A surface that mixes exposed prolines and aromatic rings with charged side chains and open backbone asks a binder to cover nonpolar patches without stranding the polar groups between them. Such is the site considered here, on a nuclear transport factor 2 family protein from Luteococcus. Every structure and every effect on binding described below is predicted by computation, and none is measured.

The target sequence is: MTGLEQEGAGEQQELVELNRRIGEAESAADRDFFEALLCEQFVMQRPTGRLDDRAALLDGLATGAVRRTEQVKVQTFGERRAVVTCLVTKWQETEGGATGPGADAACFHNLRVFIRDGHAAPWRLLAWLNEPHPTR

The starting binder, a nanobody, is: QVQLQESGGGSVQAGGSLRLSCVASGSISGIYEMDWYRQAPGKQRELVAGIDKFGSTGYGDFVKGRFTISRDNAKNTVYLQMDSLKPEDTAVYYCAAHVFTSDGGLEAYWGHGTQVTVSS

Modelled complex:
Amino acid sequence: MTGLEQEGAGEQQELVELNRRIGEAESAADRDFFEALLCEQFVMQRPTGRLDDRAALLDGLATGAVRRTEQVKVQTFGERRAVVTCLVTKWQETEGGATGPGADAACFHNLRVFIRDGHAAPWRLLAWLNEPHPTR
Amino acid sequence: QVQLQESGGGSVQAGGSLRLSCVASGSISGIYEMDWYRQAPGKQRELVAGIDKFGSTGYGDFVKGRFTISRDNAKNTVYLQMDSLKPEDTAVYYCAAHVFTSDGGLEAYWGHGTQVTVSS
Repeated sequence: MTGLEQEGAGEQQELVELNRRIGEAESAADRDFFEALLCEQFVMQRPTGRLDDRAALLDGLATGAVRRTEQVKVQTFGERRAVVTCLVTKWQETEGGATGPGADAACFHNLRVFIRDGHAAPWRLLAWLNEPHPTR
Repeated sequence: QVQLQESGGGSVQAGGSLRLSCVASGSISGIYEMDWYRQAPGKQRELVAGIDKFGSTGYGDFVKGRFTISRDNAKNTVYLQMDSLKPEDTAVYYCAAHVFTSDGGLEAYWGHGTQVTVSS
């Protein structure tokens, strides 16, 4: 075990937690979170193939869905770039609380590209691909 | 499978408003997203607005806050409220539904279109 491996593990855990927070922020329609996170040049491909920019994502936020983020995998490229993939299951929040995914759930592969100005700087989201996941 | 019927088109003077409706029928449980597209003569079809089954929306760049998409789940209907209409909004407006396939992809179904004409 070297110090580089421990630094990589802490960096990975930071990005894993950030990517889980993204799902929570989407479910909360947390505009302030995304305004801080998104790069000005941000681009997203939606599951339908539509390309959205920063303004489109911010303006499209809505509450009512519950999300579960799983299988978060992080790959870093130096200290300033990372690619994260994860699986997100979305379903409608039912009256009286969340009951877990049912037959109406939708599942998506996510690939997210993050950049930052240096080790101490916050990660920013540059690009996001959201693709339908085959059922499981 | 999924059938889509648009309504609410017509003629209006610049600055006016129209509300388009799209009713979905058939195998509607698999619908992930419903969109409005438009096509003017000699131009390519372009996205106007979309709303997914979870309420998230998206708009084409030219909309600039003038249009609002909404959904009434009880009626299986999606609406497009169009305000501050301009002559360049003149087009045939099409409803589309993106439906999950059994292998996890999305397939699009299209309505017949409804004409919107904005006169100066």

Numbering runs sequentially along each chain, without an antibody scheme. All swaps are in the binder, and each variant is made from and compared with the working design, the best so far.

The first swap is K to L at position 53, in CDR2, where lysine hydrogen-bonds to the backbone of target D104. The predicted effect on binding is strongly unfavorable. Leucine shows a backbone hydrogen bond to target Q92 but loses the bond to D104, which suggests that the long, charged side chain is useful here.

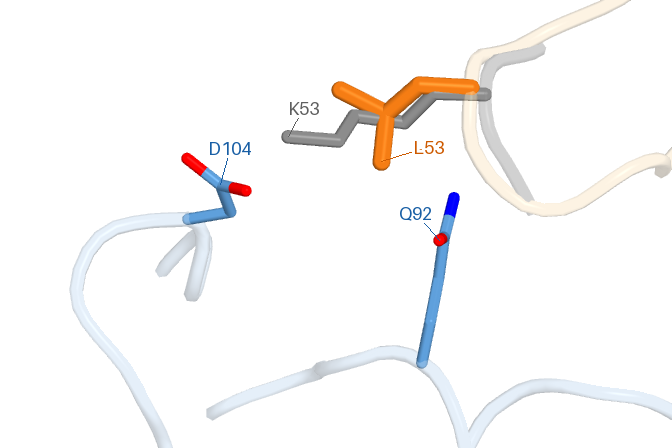
K to L at position 53, with the old side chain gray, the new one orange, and target Q92 and D104 blue. Throughout, dashed lines are the polar contacts of just the one model drawn; some don't hold up in repeat predictions, and the text doesn't count them.

Another variant combines E to F at position 33, D to S at 52 and G to I at 55. Binder E33 rests on target T48 and forms a salt bridge with R50, binder D52 pairs with target K90, and G55 grazes target A62. The combination produces much looser predicted binding. No reliable complex emerges, plausibly because both acidic partners are gone.

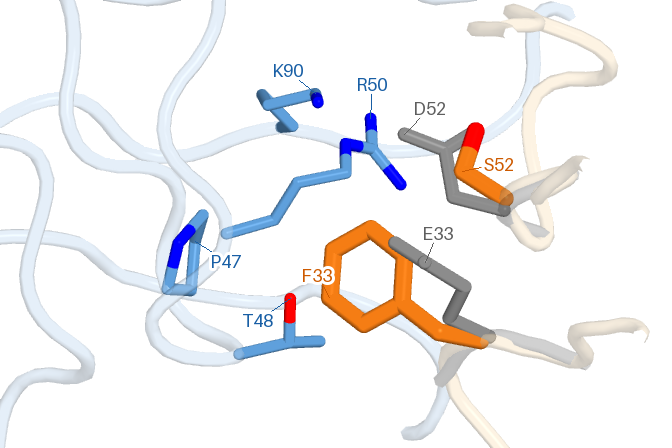
E to F at position 33 and D to S at 52, overlaid on the earlier pose beside target P47, T48, R50 and K90.

Y to W at position 32, F to L at 54 and L to Y at 106 alter all three CDRs. Y32 lies against target P47, T48 and F108; F54 against target A65, K90, W91 and A106; and L106 against target P47, T48 and P132. With these swaps, the target is predicted to be engaged far worse. The binder cannot be placed with confidence, so no contact explains the loss.

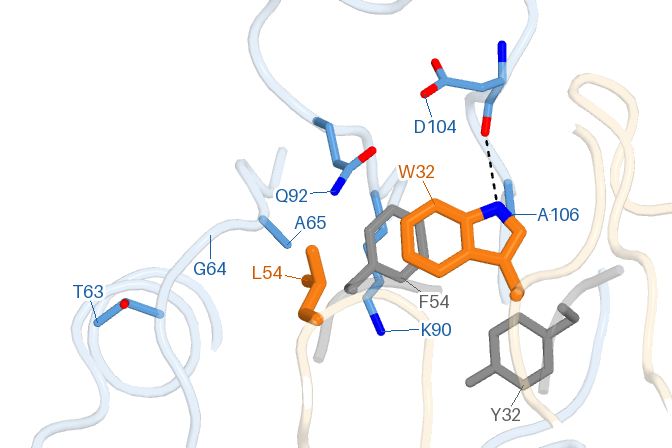
F to L at position 54 and Y to W at 32, near target A65, K90, Q92 and A106.

K to N at position 53 replaces the lysine that reaches the backbone of target D104. This form is expected to grip less tightly. Like leucine, asparagine has only the backbone hydrogen bond to target Q92, so polarity seems an incomplete substitute for lysine's length and charge.

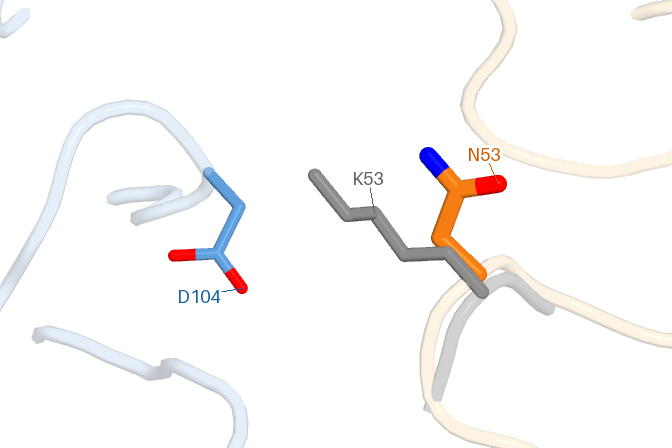
K to N at position 53, beside target D104.

In CDR3, H to F at position 98, F to L at 100 and L to M at 106 come together. H98 touches target T48, F100 covers target A106 and P132, and L106 meets target P47, T48 and P132. The computed verdict is favorable, and all three enter the working design. F98 keeps target T48, L100 keeps P132, and M106 keeps P47 and P132. Binder Y32 leaves target P47 and T48 for A106 and a hydrogen bond to K90, while F54 loses target A106. The nonpolar cluster may fit better as a whole, but no single swap can be credited.

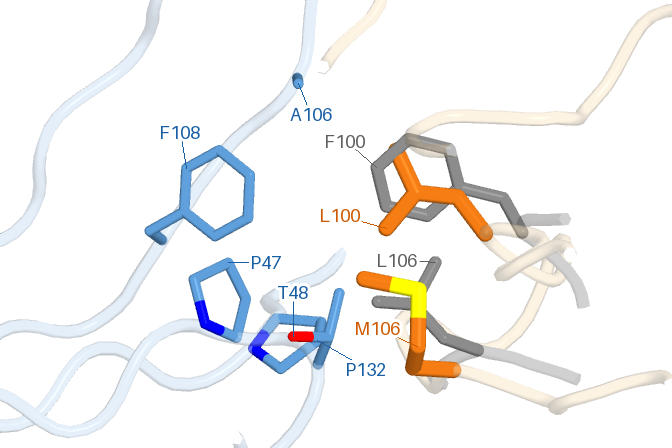
L to M at position 106 and F to L at 100, against target P47, T48, A106, F108 and P132.

F to L at position 98 exchanges the ring lying on target T48 for a branched chain. The swap gives looser modelled binding. Leucine still touches T48, but binder M106 trades target P132 for T48, Y32 returns to target P47 and T48, and a salt bridge between binder D35 and target R50 disappears. The ring may help to position its neighbours.

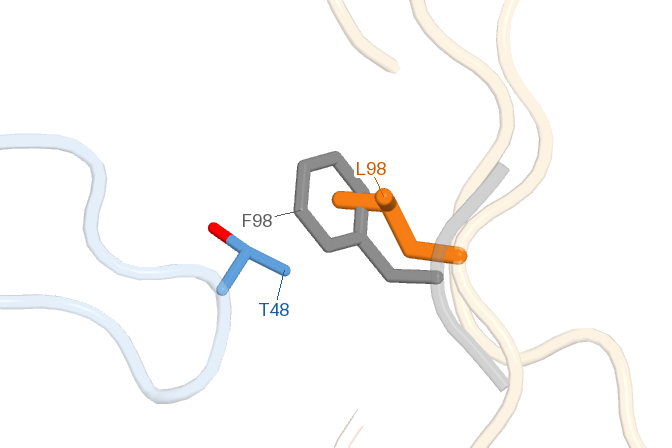
F to L at position 98, beside target T48.

G to Y at position 105 adds a side chain where glycine only brushes target P132. The target is predicted to be engaged better, and the tyrosine is kept. Its own contact remains marginal, yet binder L100 gains target F108, M106 gains target T48, and S102 makes a backbone-to-backbone hydrogen bond with target T135. The binder's framework L47 leaves target R50. The benefit is probably indirect, perhaps through a less flexible CDR3.

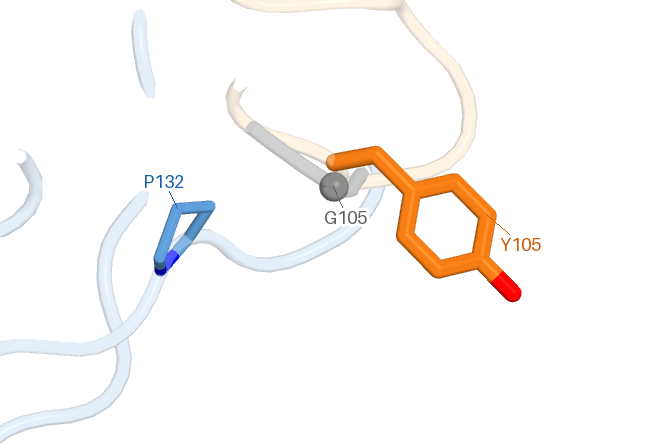
G to Y at position 105, beside target P132.

G to S at position 58 is tried with D to S at 103 and A to L at 108. G58 skims target R50, D103 skims target P134, and binder A108 has no lasting contact. This form is computed to grip more tightly and becomes the working design. S58 hydrogen-bonds to target R50, while the other two positions stay peripheral. Binder D61 no longer sits near the like charge of target D53, and Y32 loses target A106. The new hydrogen bond is a plausible cause, although it is not isolated.

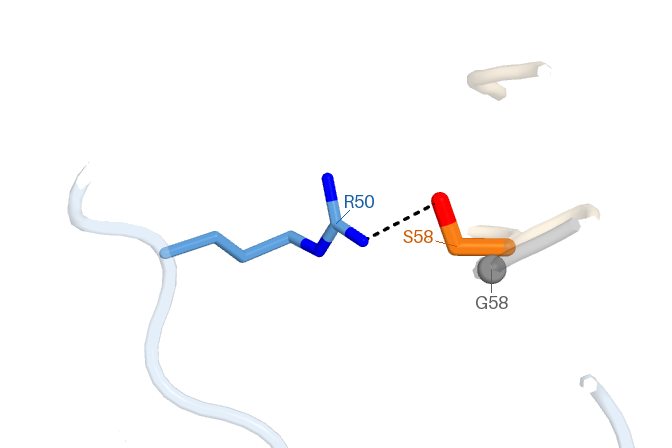
G to S at position 58, beside target R50.

Next come Y to G at position 32, E to R at 33 and F to I at 54. Y32 now bonds to target K90 and touches F108, E33 meets target T48 and R50, and F54 lies on target A65, K90, W91 and Q92. The prediction is strongly unfavorable, with no dependable binding geometry. Removing two rings and setting an arginine opposite target R50 could each contribute.

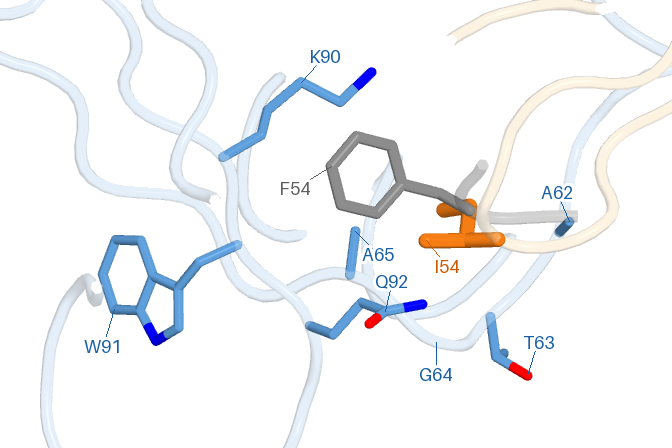
F to I at position 54, overlaid on the earlier pose near target A65, K90, W91 and Q92.

S to W at position 56 accompanies F to S at 98 and G to V at 104. S56 hydrogen-bonds to the backbone of target G60, F98 covers target T48, and G104 lightly touches target P132, H133 and P134. Together the swaps yield far looser predicted binding. W56 packs against target R46, D52 and G60, and V104 against target P132 to P134, but S98 scarcely reaches T48. The hydrogen bonds to target G60 and T135 vanish, as do the contacts of L100 with target A106 and M106 with target P132. The added packing apparently cannot repay these losses.

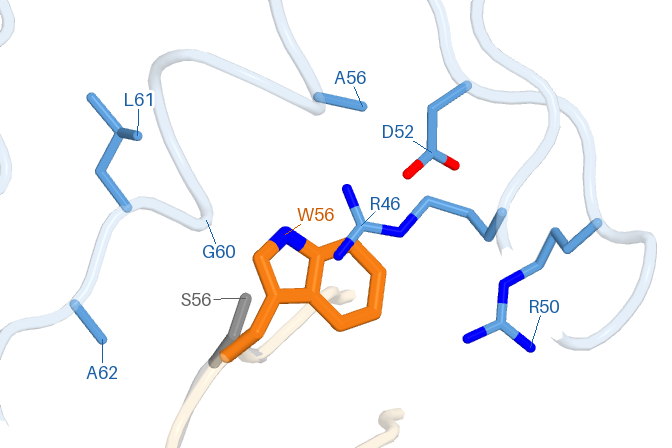
S to W at position 56, near target R46, R50, D52 and G60.

E to L at position 33 changes only the CDR1 glutamate that meets target T48 and R50. Modelled engagement is far worse than for the working design, and no trustworthy pose remains. Leucine could offer nonpolar contact but cannot pair with arginine, which points to the salt bridge as an anchor.

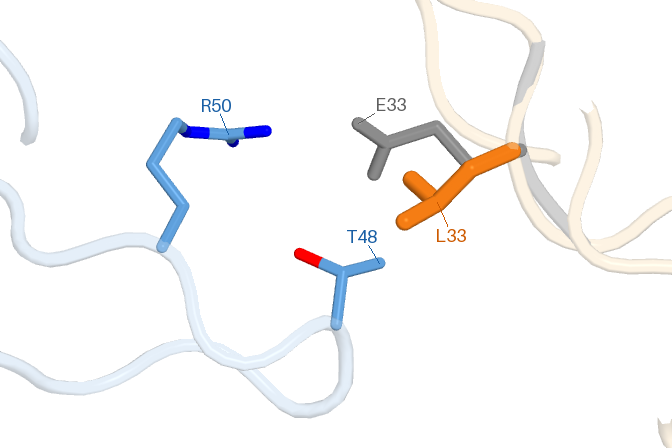
E to L at position 33, overlaid on the earlier pose beside target T48 and R50.

D to E at position 52, S to D at 103 and Y to S at 105 replace residues that now only graze target K90, P134 and P132, respectively. This form is expected to grip about as tightly, and the working design stands. E52 forms a salt bridge with target K90, D103 brushes target P134 and R136, and S105 makes no consistent contact. A gain from the longer acid may offset the loss of tyrosine.

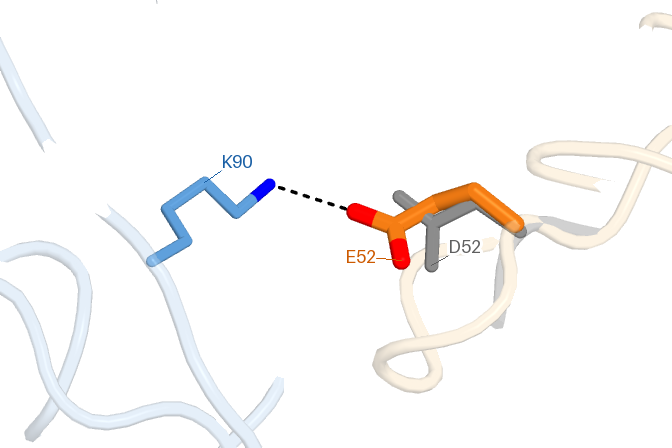
D to E at position 52, beside target K90.

S to Y at position 102 affects the residue whose backbone pairs with that of target T135. The computed effect is neutral, and the swap is not retained. The hydrogen bond persists, presumably because it does not involve the side chain.

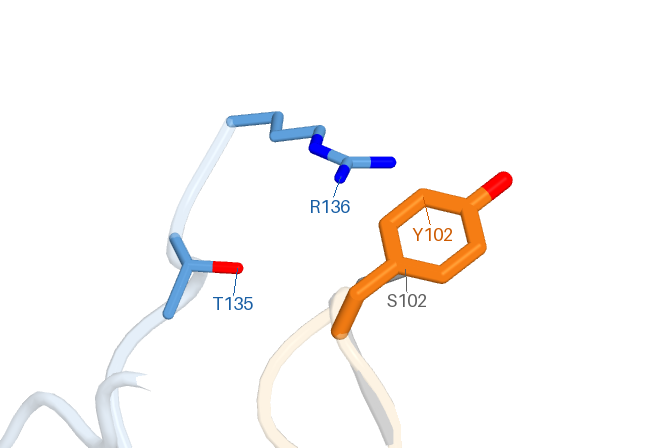
S to Y at position 102, beside target T135 and R136.

F to H at position 98, S to D at 103 and M to L at 106 restore starting residues. F98 sits on target T48, S103 skims target P134, and M106 spans target P47 and P132. The reversal produces much looser predicted binding. These contacts survive, and L106 adds target T48, but the hydrogen bonds from Y32 to target K90 and from S102 to target T135 are lost. L100 also leaves target A106, while Y32 regains target P47. Since D103 appeared in a neutral variant, positions 98 and 106 are the likelier causes.

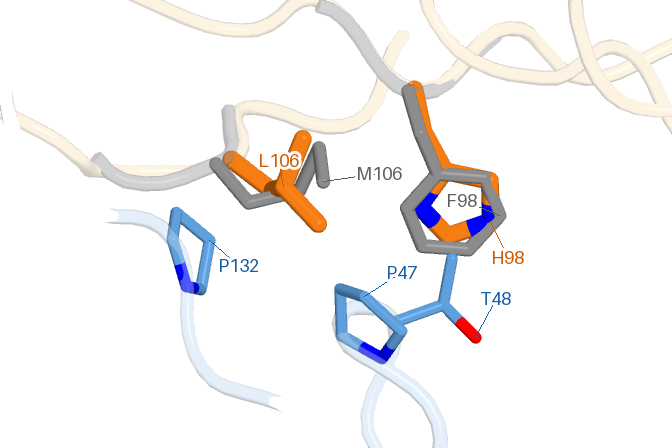
M to L at position 106 and F to H at 98, against target P47, T48 and P132.

Y to Q at position 32 is combined with D to S at 52 and G to N at 55. Y32 contacts target K90 and F108, whereas binder D52 and G55 just reach target K90 and A62. The target is predicted to be engaged far worse, without a settled pose. Loss of the tyrosine is a reasonable suspect, though the CDR2 swaps may matter too.

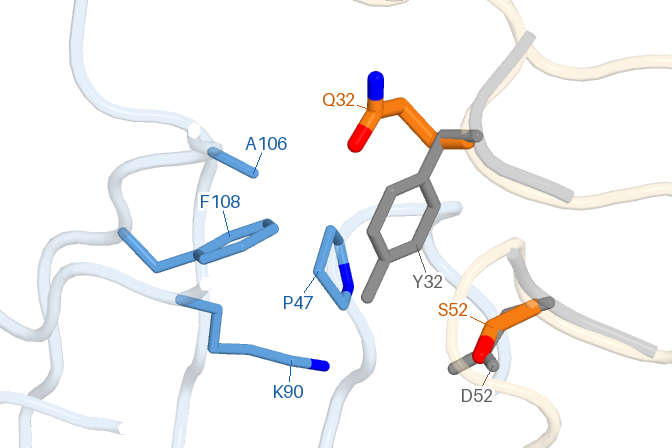
Y to Q at position 32 and D to S at 52, near target P47, K90, A106 and F108.

Y to V at position 32, S to N at 103 and M to F at 106 change the residues facing target K90 and F108, target P134, and target P47 and P132, respectively. This form is computed to grip far less tightly. No convincing complex is available to explain why, but valine lacks tyrosine's reach and hydroxyl, and phenylalanine is less adaptable than methionine.

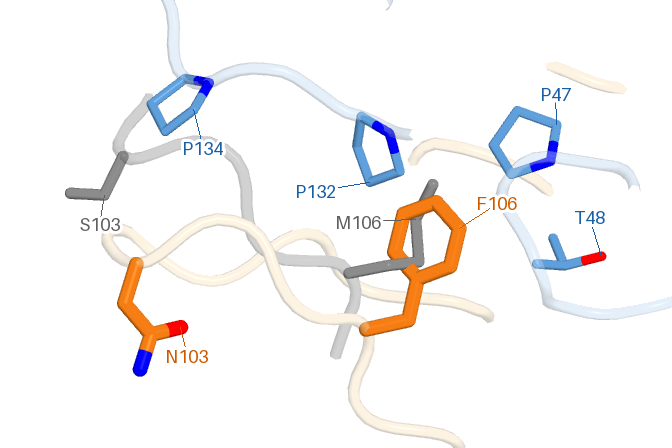
M to F at position 106 and S to N at 103, near target P47, T48, P132 and P134.

K to D at position 53 is joined by F to Y at 54 and G to S at 104. K53 hydrogen-bonds to target Q92 and D104, F54 rests on target A65 and K90 to Q92, and G104 skirts target P132 to P134. The predicted effect is strongly unfavorable, and the binder's placement becomes uncertain. Losing the lysine fits the earlier results at position 53, although the added hydroxyls cannot be excluded as causes.

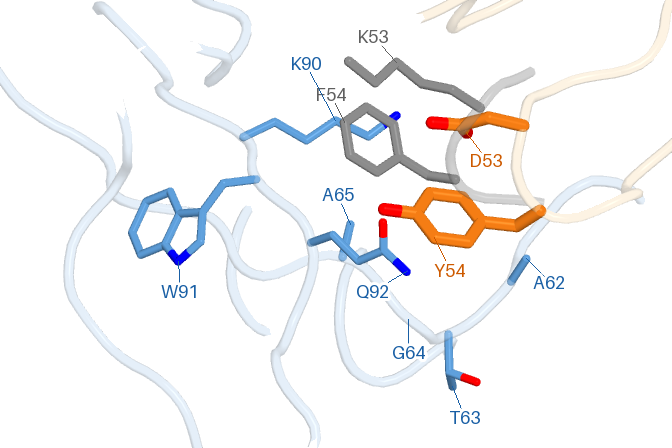
F to Y at position 54 and K to D at 53, near target A65, K90, W91 and Q92.

The best design overall carries S58, F98, L100, S103, Y105, M106 and L108. Its interface is modelled with confidence, and it is predicted to bind far better than the starting nanobody.

Its sequence is: QVQLQESGGGSVQAGGSLRLSCVASGSISGIYEMDWYRQAPGKQRELVAGIDKFGSTSYGDFVKGRFTISRDNAKNTVYLQMDSLKPEDTAVYYCAAFVLTSSGYMELYWGHGTQVTVSS

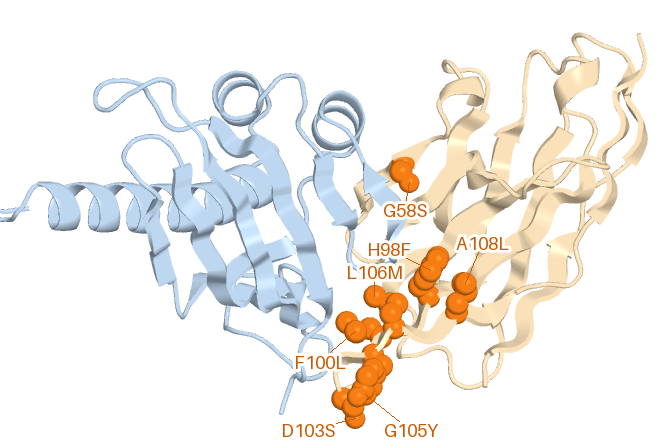
The final complex, with the target pale blue, the binder pale orange, and side chains that differ from the start as orange spheres.

The predictions favor a binder that answers target R50 with an acid at position 33, probably assisted by serine at 58, and that keeps lysine at 53 for the backbone of target D104. They favor a nonpolar CDR3 cluster, with phenylalanine at 98 on target T48, leucine at 100 on target A106, F108 and P132, and methionine at 106 on target P47 and P132, supported by tyrosine in place of glycine at 105. Tyrosine at 32 for target K90 and F108, phenylalanine at 54 for the patch around target W91, and serine at 56 for the backbone of target G60 also appear worth keeping, although they are changed only in combinations. Position 102 bonds through its backbone and accepts serine or tyrosine. The changes to avoid are removing the charge at 33 or 53, replacing phenylalanine at 98 with something smaller, and adding bulk at the expense of existing hydrogen bonds.